The target is carbon monoxide dehydrogenase subunit G from *Tsukamurella*, possibly a single domain of it.

Target sequence: MRITTTVTVAAPRTAVFAAFADIENAPARMSGIESVDFVSDVRTGLGTRWRETRRMYGRAATEEMEITAFDAPSGYTVEADGPGVRYRTEFRFEDDGAGTRVTMTFGGEPTTTVSRILAVLTKPLAGSVRKAVEADLADMKRYLERPGS

Starting binder sequence: QSLAEQFLEILDGFLGLILYAYAYDDDDDDDDDDAMVKLVDELYSIAVEAVLSPDFNPEETAKELAKKFLEAQQ

The predicted pose of the binder on its target:
Amino acid sequence: MRITTTVTVAAPRTAVFAAFADIENAPARMSGIESVDFVSDVRTGLGTRWRETRRMYGRAATEEMEITAFDAPSGYTVEADGPGVRYRTEFRFEDDGAGTRVTMTFGGEPTTTVSRILAVLTKPLAGSVRKAVEADLADMKRYLERPGS
Amino acid sequence: QSLAEQFLEILDGFLGLILYAYAYDDDDDDDDDDAMVKLVDELYSIAVEAVLSPDFNPEETAKELAKKFLEAQQ
């Protein structure tokens, strides 16, 4: 599964990049994230690692994330390991007039024969995953476009 | 970690994603939610029985589960 979506944010690219890369404050800005718990000493930039918890219908789901590429203010990559799957999220930030175009690409790569076979189960889910990603991006856009913030 | 435990962890990850997607994806008047929960339970039951079999084959079991899921979609 591979999902690409784009949002335009009315803010300079350096500010947009900094807000997205500010992992520590993501729970305050994105309603989909309940908490982050850092594993690494660094809190942003290459090699940053954290556990990210999302709560859905009273159930907590936690994934360990790592920034594996970091090219401020142009983009960064987050990767996570699940059982039999490696997840990858890429963020790209491009000037768009006085604002910024944010492009997010999300994908999961099966790492075992079993998971390659079971990946067919994800075919009908692409729309729902896109909606979840779009909600996260909309939260960040709302945060960055607030007057007097 | 045994082969059975690894298989069930992988399967549980995919089945969890299915349940998440159905719970989040437009609950308005989707009468298929009960059918999907029953399908998820059935797939898991098949897997549990398969991993207890002395002839357990993870790849063949995964193919059986995938086939059953796809057939239920159509």
């Amino acid at each position: 599964m591979r999902i690409t979506t784009t949002v335009t944010v009315a803010a300079p690219r350096t500010a947009v990049f900094a807000a997205f890369a500010d992992i520590e404050n993501a729970p305050a800005r994105m309603s989909g994230i309940e908490s982050v718990d850092f594993v690494s000493d660094v809190r942003t930039g290459l090699g940053t690692r954290w556990r990210e918890t999302r709560r859905m219908y009273g159930r907590a789901a936690t994934e360990e994330m790592e920034i594996t590429a970091f090219d401020a203010p142009s983009g960064y990559t987050v990767e996570a390991d699940g059982p039999g799957v490696r997840y990858r999220t890429e963020f790209r930030f491009e000037d768009d007039g006085a604002g910024t175009r944010v492009t997010m690409t999300f994908g999961g790569e099966p790492t075992t024969t079993v998971s390659r076979i079971l990946a067919v189960l994800t075919k009908p889910l692409a729309g729902s995953v896109r909606k979840a990603v779009e909600a996260d991006l909309a939260d960040m856009k709302r945060y960055l476009e607030r007057p007097g913030s | 970690q045994s082969l059975a435990e690894q298989f069930l962890e992988i399967l549980d990850g995919f089945l969890g994603l299915i349940l998440y997607a159905y719970a989040y994806d437009d609950d308005d008047d989707d009468d298929d939610d009960d059918a999907m929960v029953k399908l998820v339970d059935e797939l898991y039951s098949i897997a549990v029985e398969a991993v207890l079999s002395p002839d357990f084959n993870p790849e063949e079991t995964a193919k059986e589960l995938a086939k059953k899921f796809l057939e239920a979609q159509q």

All structures and binding effects described here are predictions from modelled interfaces, not measurements.

If the binder receives aspartate in place of Pro58 and leucine in place of Lys63, predicted binding is far weaker than for the starting design. In the starting design, these third-helix residues face a target helix, Pro58 grazing Val114 and Lys63 resting against Ile117. The mutant has no reliable modelled placement, so the cause is unresolved and the starting design remains the current lead.

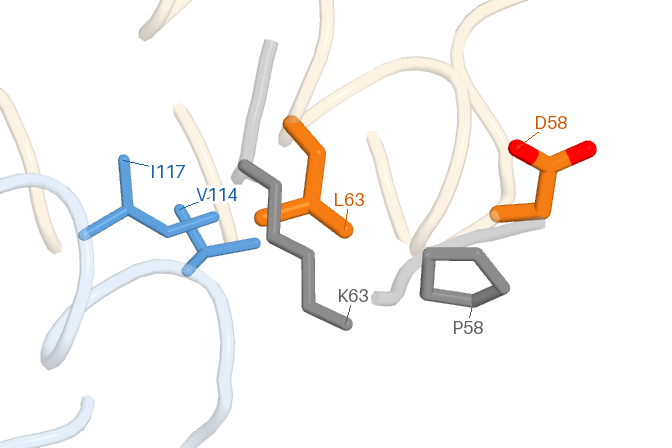
Aspartate in place of Pro58 and leucine in place of Lys63 near target Val114 and Ile117, with old side chains gray, new ones orange and target residues blue. Each close-up shows one of several predicted models, with close polar atoms joined by dashes; the text goes by what most predictions agree on, which may be fewer bonds.

Against the current lead, a mutant with methionine in place of Leu15 and alanine in place of Tyr22 is predicted to bind more strongly. Neither original first-helix residue has a steady target contact. Met15 only brushes target Leu121, whereas Ala22 lies against target Tyr57 and forms a backbone hydrogen bond with it. Removing the bulky ring may let the helix approach Tyr57, although the two replacements are not separated. Both are carried forward.

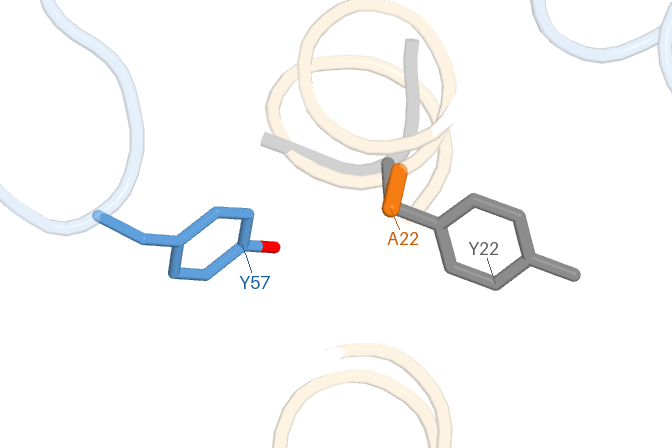
Alanine in place of Tyr22 beside target Tyr57, with the old binder superimposed on the new pose.

With serine in place of Asp12 and valine in place of Ile18, the target is expected to be bound better than by the current lead. Val18 keeps the hydrophobic contact with target Leu125. Ser12 gives up a salt bridge to target Arg59, which now pairs with binder Asp41 and loses a hydrogen bond to binder Tyr44. These exchanges do not clearly explain the gain. The mutant becomes the current lead.

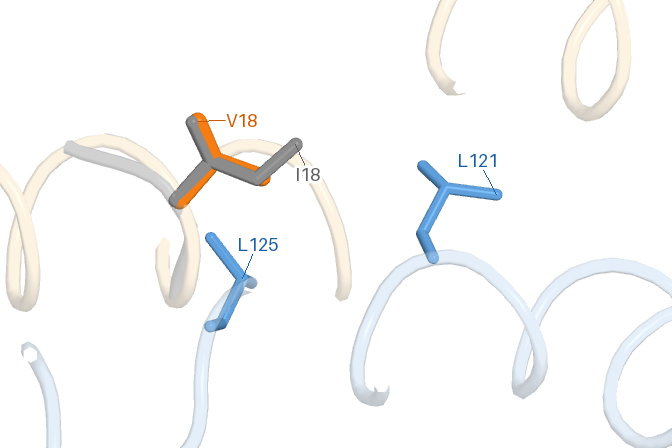
Valine in place of Ile18 near target Leu121 and Leu125.

Tyrosine in place of Leu19, together with histidine in place of Ala21, appears to impair predicted binding. Tyr19 trades contact with target Tyr57 for a hydrogen bond to Arg59, and His21 hydrogen-bonds to target Ser128. However, binder Ala23 loses its backbone bond to Tyr57, and binder Asp25 loses its links to target Ser128 and Lys131. The larger side chains seem to form new bonds at the expense of established ones, and neither is kept.

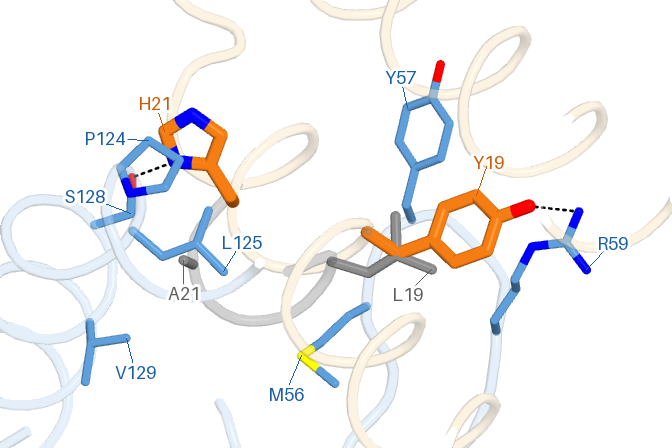
Histidine in place of Ala21 and tyrosine in place of Leu19 among target Tyr57, Arg59, Leu125 and Ser128.

If valine is introduced in place of Glu9 and glutamine in place of Tyr20, the prediction is a large impairment. Val9 still touches target Pro83. Tyr20 spans target Arg54, Met56 and Ala132, but Gln20 reaches only Met56, and binder Ala22 no longer rests on target Tyr57. Loss of the broad aromatic surface is a plausible cause, and the mutant is discarded.

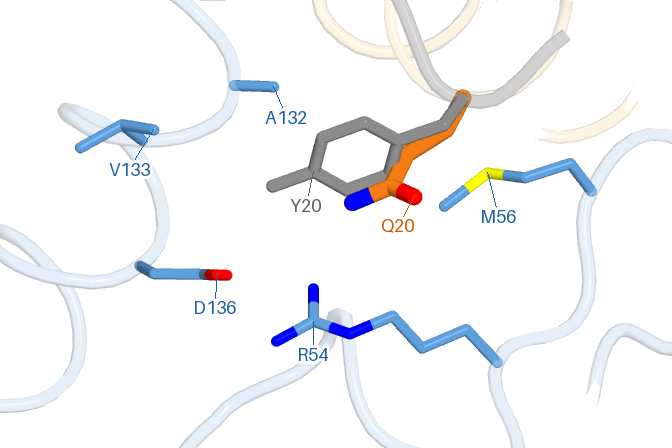
Glutamine in place of Tyr20 near target Arg54, Met56 and Ala132.

Relative to the current lead, isoleucine in place of Phe7 with glutamine in place of Ile10 gives much weaker predicted binding. In the lead, Phe7 covers target Val114, and Ile10 sits among target Pro83, Gly84, Val114 and Ser115. The mutant cannot be positioned with confidence and is dropped. A polar amide probably suits this largely nonpolar site poorly, though losing the phenyl ring may also matter.

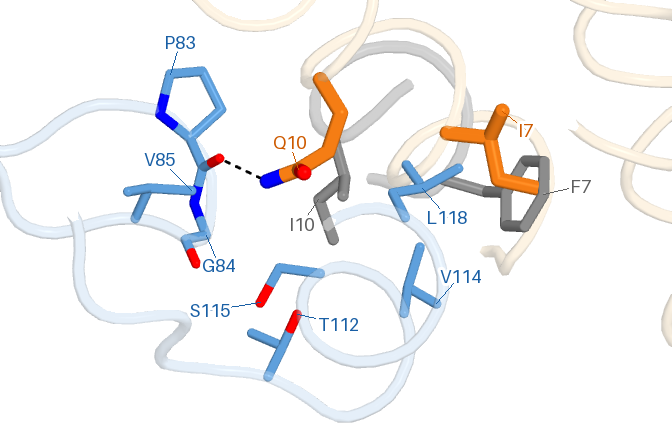
Glutamine in place of Ile10 and isoleucine in place of Phe7 near target Pro83, Gly84, Val114 and Ser115.

With phenylalanine in place of Ala23 and tyrosine in place of Leu70, the target is predicted to be bound less well than by the current lead. Phe23 retains the alanine's contacts with target Met56 and Tyr57, including the backbone hydrogen bond, but finds no new partner. Tyr70 loses the leucine's contact with target Pro124. The added bulk appears to offer nothing in return, so the lead is unchanged.

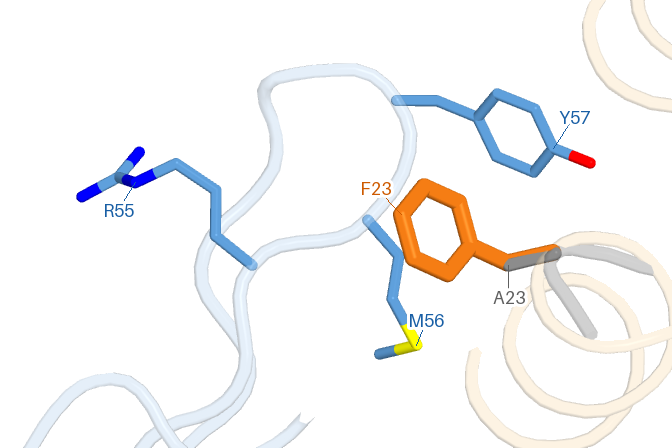
Phenylalanine in place of Ala23 beside target Met56 and Tyr57.

Leucine in place of Asp28, combined with glutamate in place of Tyr44, appears to improve predicted binding. Loop position 28 makes no steady contact before or after. In the second helix, Glu44 forms a salt bridge with target Arg59, where the tyrosine had no lasting partner. Binder Leu11 and Ala21 also gain contacts with target Leu118 and Leu125, respectively. Charge pairing is the most direct explanation, although it is not tested alone. Both replacements enter the current lead.

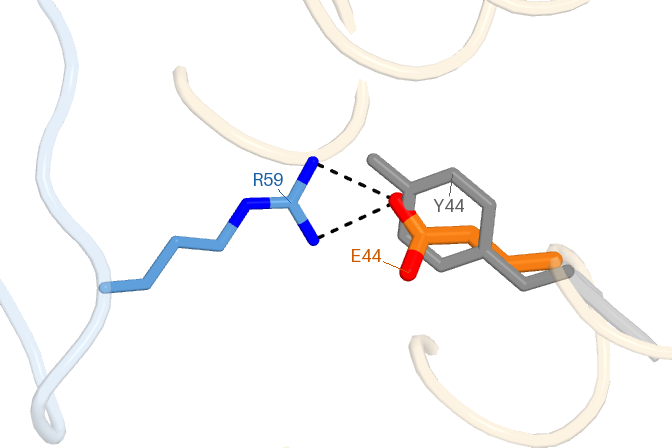
Glutamate in place of Tyr44 beside target Arg59.

If aspartate is introduced in place of Glu9 and leucine in place of Asp33, binding is predicted to weaken. Asp9 maintains contact with target Pro83. Leu33 still touches target Tyr57 but cannot form the aspartate's hydrogen bond. Binder Ala22 also loses Tyr57, and binder Phe14 loses target Leu121. The polar bond may help hold the tyrosine against the binder, and the mutant is not retained.

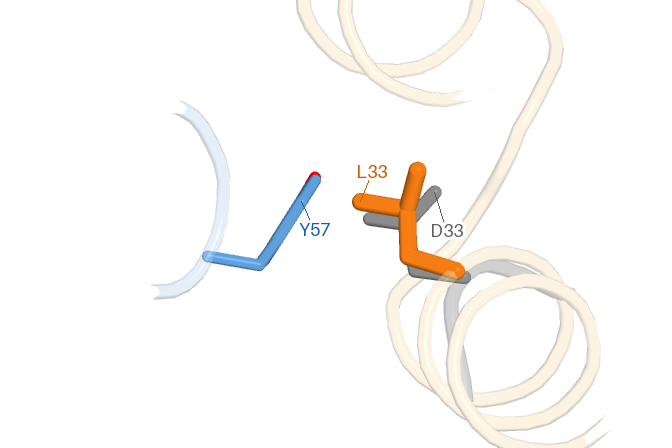
Leucine in place of Asp33 beside target Tyr57.

Compared with the current lead, glutamate in place of Gly16 with serine in place of Ala62 is roughly equivalent in predicted binding. Gly16 only skims target Arg59. Glu16 reaches target Ala61 but lies near the like charge of target Glu63, which may offset the added contact. Ser62, still small, preserves the alanine's fit against target Ile117 and Leu118. The lead stays as it is.

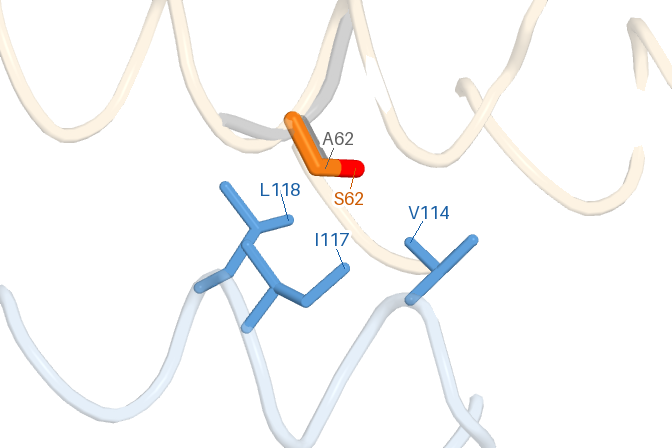
Serine in place of Ala62 near target Val114, Ile117 and Leu118.

With tyrosine in place of Glu9 and phenylalanine in place of Ala62, the target is expected to be bound far worse than by the current lead. The original residues touch target Pro83 and the Ile117–Leu118 pair, respectively, but the mutant yields no dependable complex and is rejected. Position 62 may accommodate serine yet lack room for a ring, although Tyr9 could also be responsible.

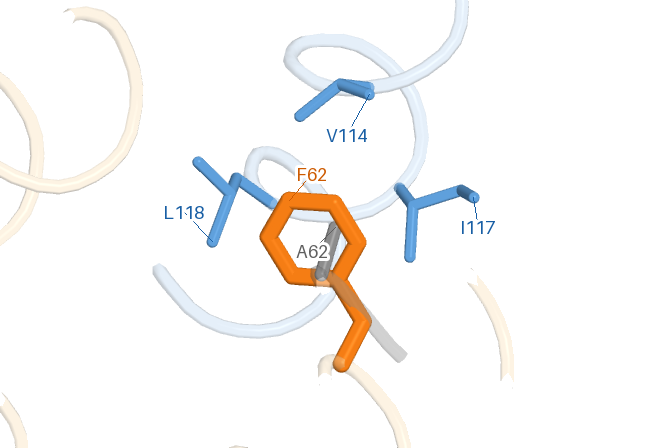
Phenylalanine in place of Ala62 near target Val114, Ile117 and Leu118.

Threonine in place of Ile10, along with glutamate in place of Ala62, appears to impair predicted binding severely. Again the placement is uncertain. Threonine would bring less hydrophobic surface to target Pro83 and Val114, while glutamate would put a larger, charged group against target Ile117 and Leu118. Either could account for the loss, and neither is carried forward.

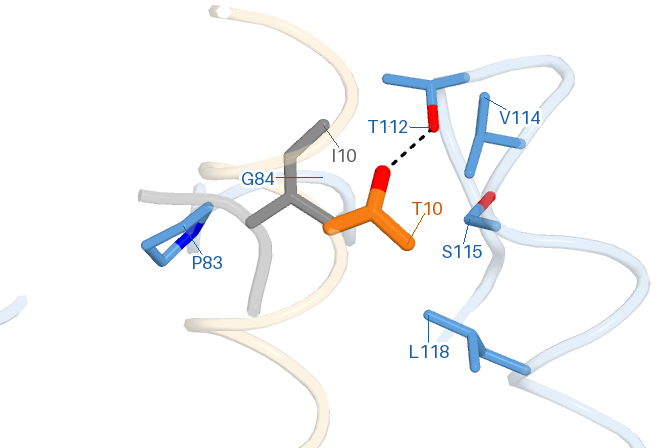
Threonine in place of Ile10 near target Pro83, Gly84, Val114 and Ser115.

If aspartate is introduced in place of Glu44 and leucine in place of Glu59, the predicted effect on binding is unfavorable. Asp44 preserves the salt bridge to target Arg59, and Leu59 adds target Val114 to existing contacts with Thr113 and Ile117. Binder Ala21 shifts from target Leu125 to Val129. The contacts offer no clear reason for the decline, and the lead stands.

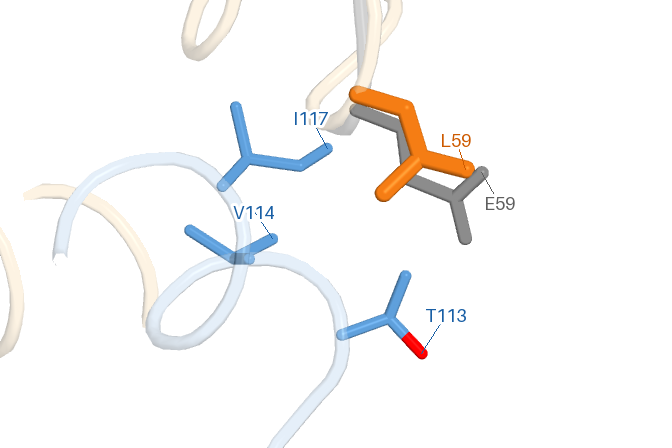
Leucine in place of Glu59 near target Thr113, Val114 and Ile117.

Against the current lead, leucine in place of Ile10 with glutamine in place of Asp25 is far weaker in predicted binding. Gln25 keeps the hydrogen bond to target Ser128. Leu10 loses target Gly84 and gains Leu118, while binder Ala22 loses contact with target Tyr57. New hydrogen bonds from binder Tyr20 do not rescue the mutant, which is set aside. Together with the glutamine and threonine results, this suggests that position 10 needs isoleucine's shape as well as its hydrophobicity.

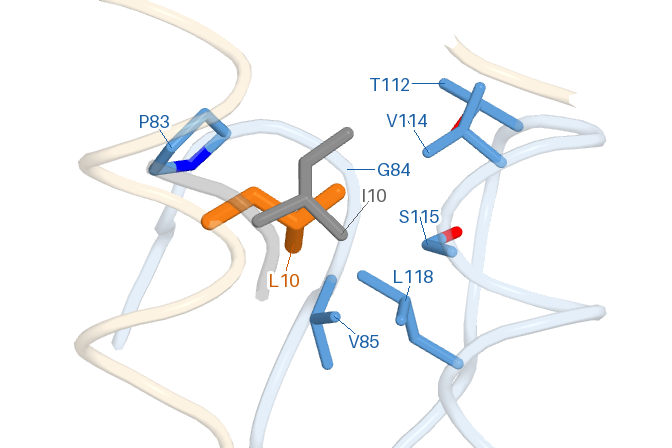
Leucine in place of Ile10 near target Pro83, Gly84, Val114 and Leu118.

With phenylalanine in place of Tyr24 and glutamate in place of Val37, the target is predicted to be held less well than by the current lead. Phe24 stays against target Lys131, Ala132 and Ala135 but exchanges Met56 for Ser128. Glu37 still touches target Tyr57, yet binder Ala22 loses its backbone bond to that residue. A shifted ring or a charge beside Tyr57 may be responsible, and neither replacement is adopted.

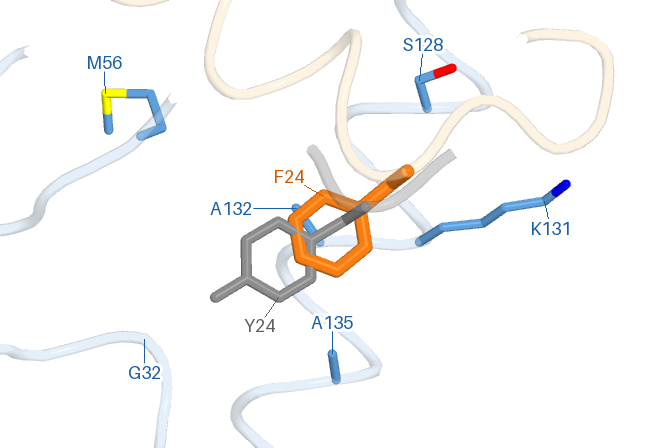
Phenylalanine in place of Tyr24 near target Met56, Ser128, Lys131, Ala132 and Ala135.

Tyrosine in place of Gly16, paired with tryptophan in place of Ala22, appears to weaken predicted binding. Tyr16 reaches target Arg54 and Ala61. Trp22, however, lacks the alanine's backbone bond and makes only glancing contact with target Tyr57, Leu125 and Ser128. This echoes the original tyrosine and suggests that a large ring prevents close approach here. The lead is retained.

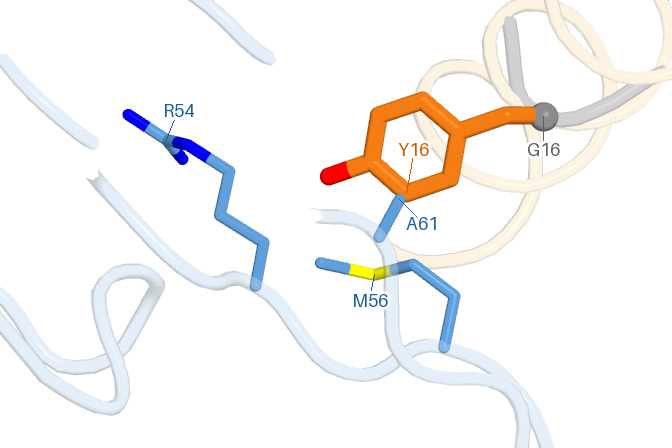
Tyrosine in place of Gly16 near target Arg54, Met56 and Ala61.

If serine is introduced in place of Tyr20 and isoleucine in place of Ala22, the prediction is weaker binding. Like glutamine, Ser20 keeps target Met56 but loses Arg54 and Ala132. Ile22 touches target Tyr57, but the backbone bonds to it from binder positions 22 and 23 disappear. The result fits a preference for a ring at 20 and a small residue at 22, and the mutant is not kept.

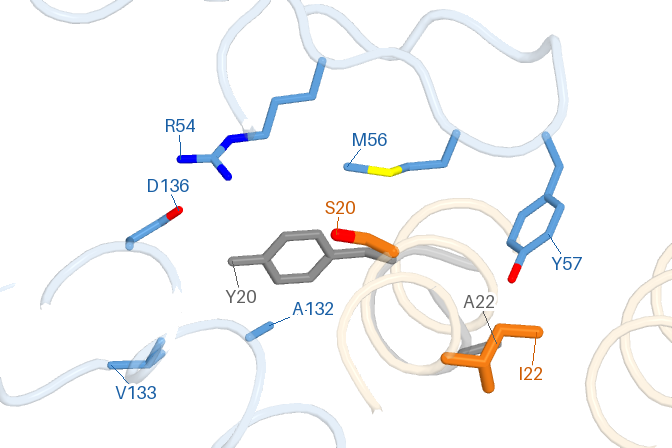
Serine in place of Tyr20 and isoleucine in place of Ala22 near target Arg54, Met56, Tyr57 and Ala132.

Relative to the current lead, tyrosine in place of both Leu19 and Glu59 gives far weaker predicted binding. Tyr19 keeps target Tyr57 and Arg59 and adds a hydrogen bond to the latter. Tyr59 adds target Val114 to Thr113 and Ile117, while binder Phe14 loses target Leu121. These modest changes do not explain so large a decline, and the mutant is discarded.

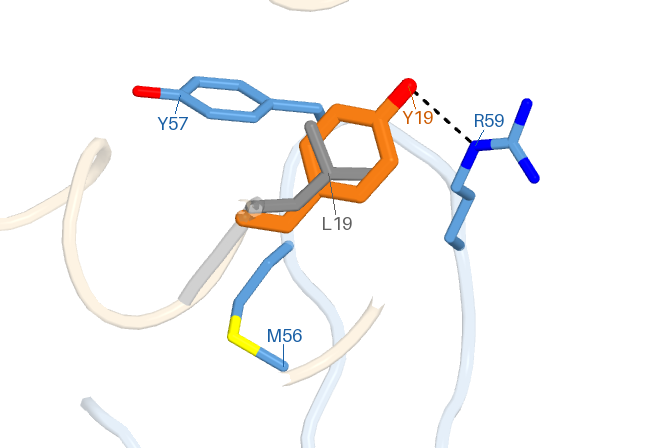
Tyrosine in place of Leu19 near target Met56, Tyr57 and Arg59.

The best design overall carries Ser12, Met15, Val18, Ala22, Leu28 and Glu44. Its interface is modelled with confidence, and it is predicted to bind far better than the starting design.

Final binder sequence: QSLAEQFLEILSGFMGLVLYAAAYDDDLDDDDDDAMVKLVDELESIAVEAVLSPDFNPEETAKELAKKFLEAQQ

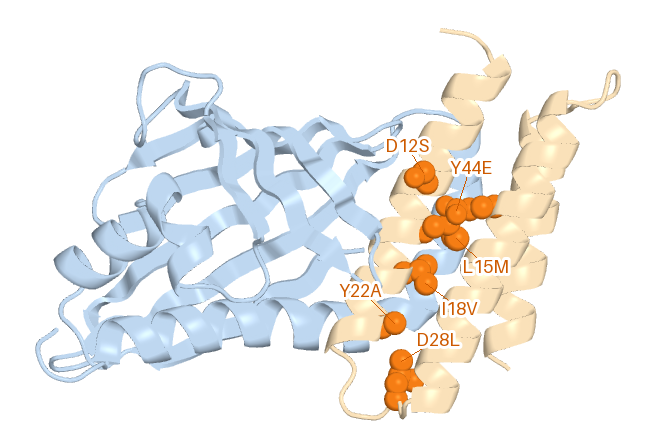
The final complex, with the target pale blue, the binder pale orange and side chains that differ from the start as orange spheres.

The predictions favor a binder that covers the target's hydrophobic helical surface from Val114 to Leu125. Binder Phe7, Ile10, Leu11 and Phe14 supply much of this cover, supported by Phe69, Leu70 and a small residue, alanine or serine, at 62. Around target Tyr57, they favor alanines at 22 and 23 that allow backbone hydrogen bonds, a hydrogen-bonding Asp33, and nonpolar Leu19 and Val37. Tyrosines at 20 and 24 bridge target Met56 and Ala132. Target Arg59 is matched by a salt bridge from Glu44 and, in the final model, hydrogen bonds from Ser12.

Because replacements are tested in pairs, individual preferences remain inferences. The predictions disfavor exchanging binder Ile10, even for leucine, or removing the ring at 20. They also weigh against bulky residues at 21 to 23, large or charged residues at 62, and changes to Glu9 or Glu59. Extra contacts alone do not bring better predicted binding, particularly when they displace the bonds around target Tyr57.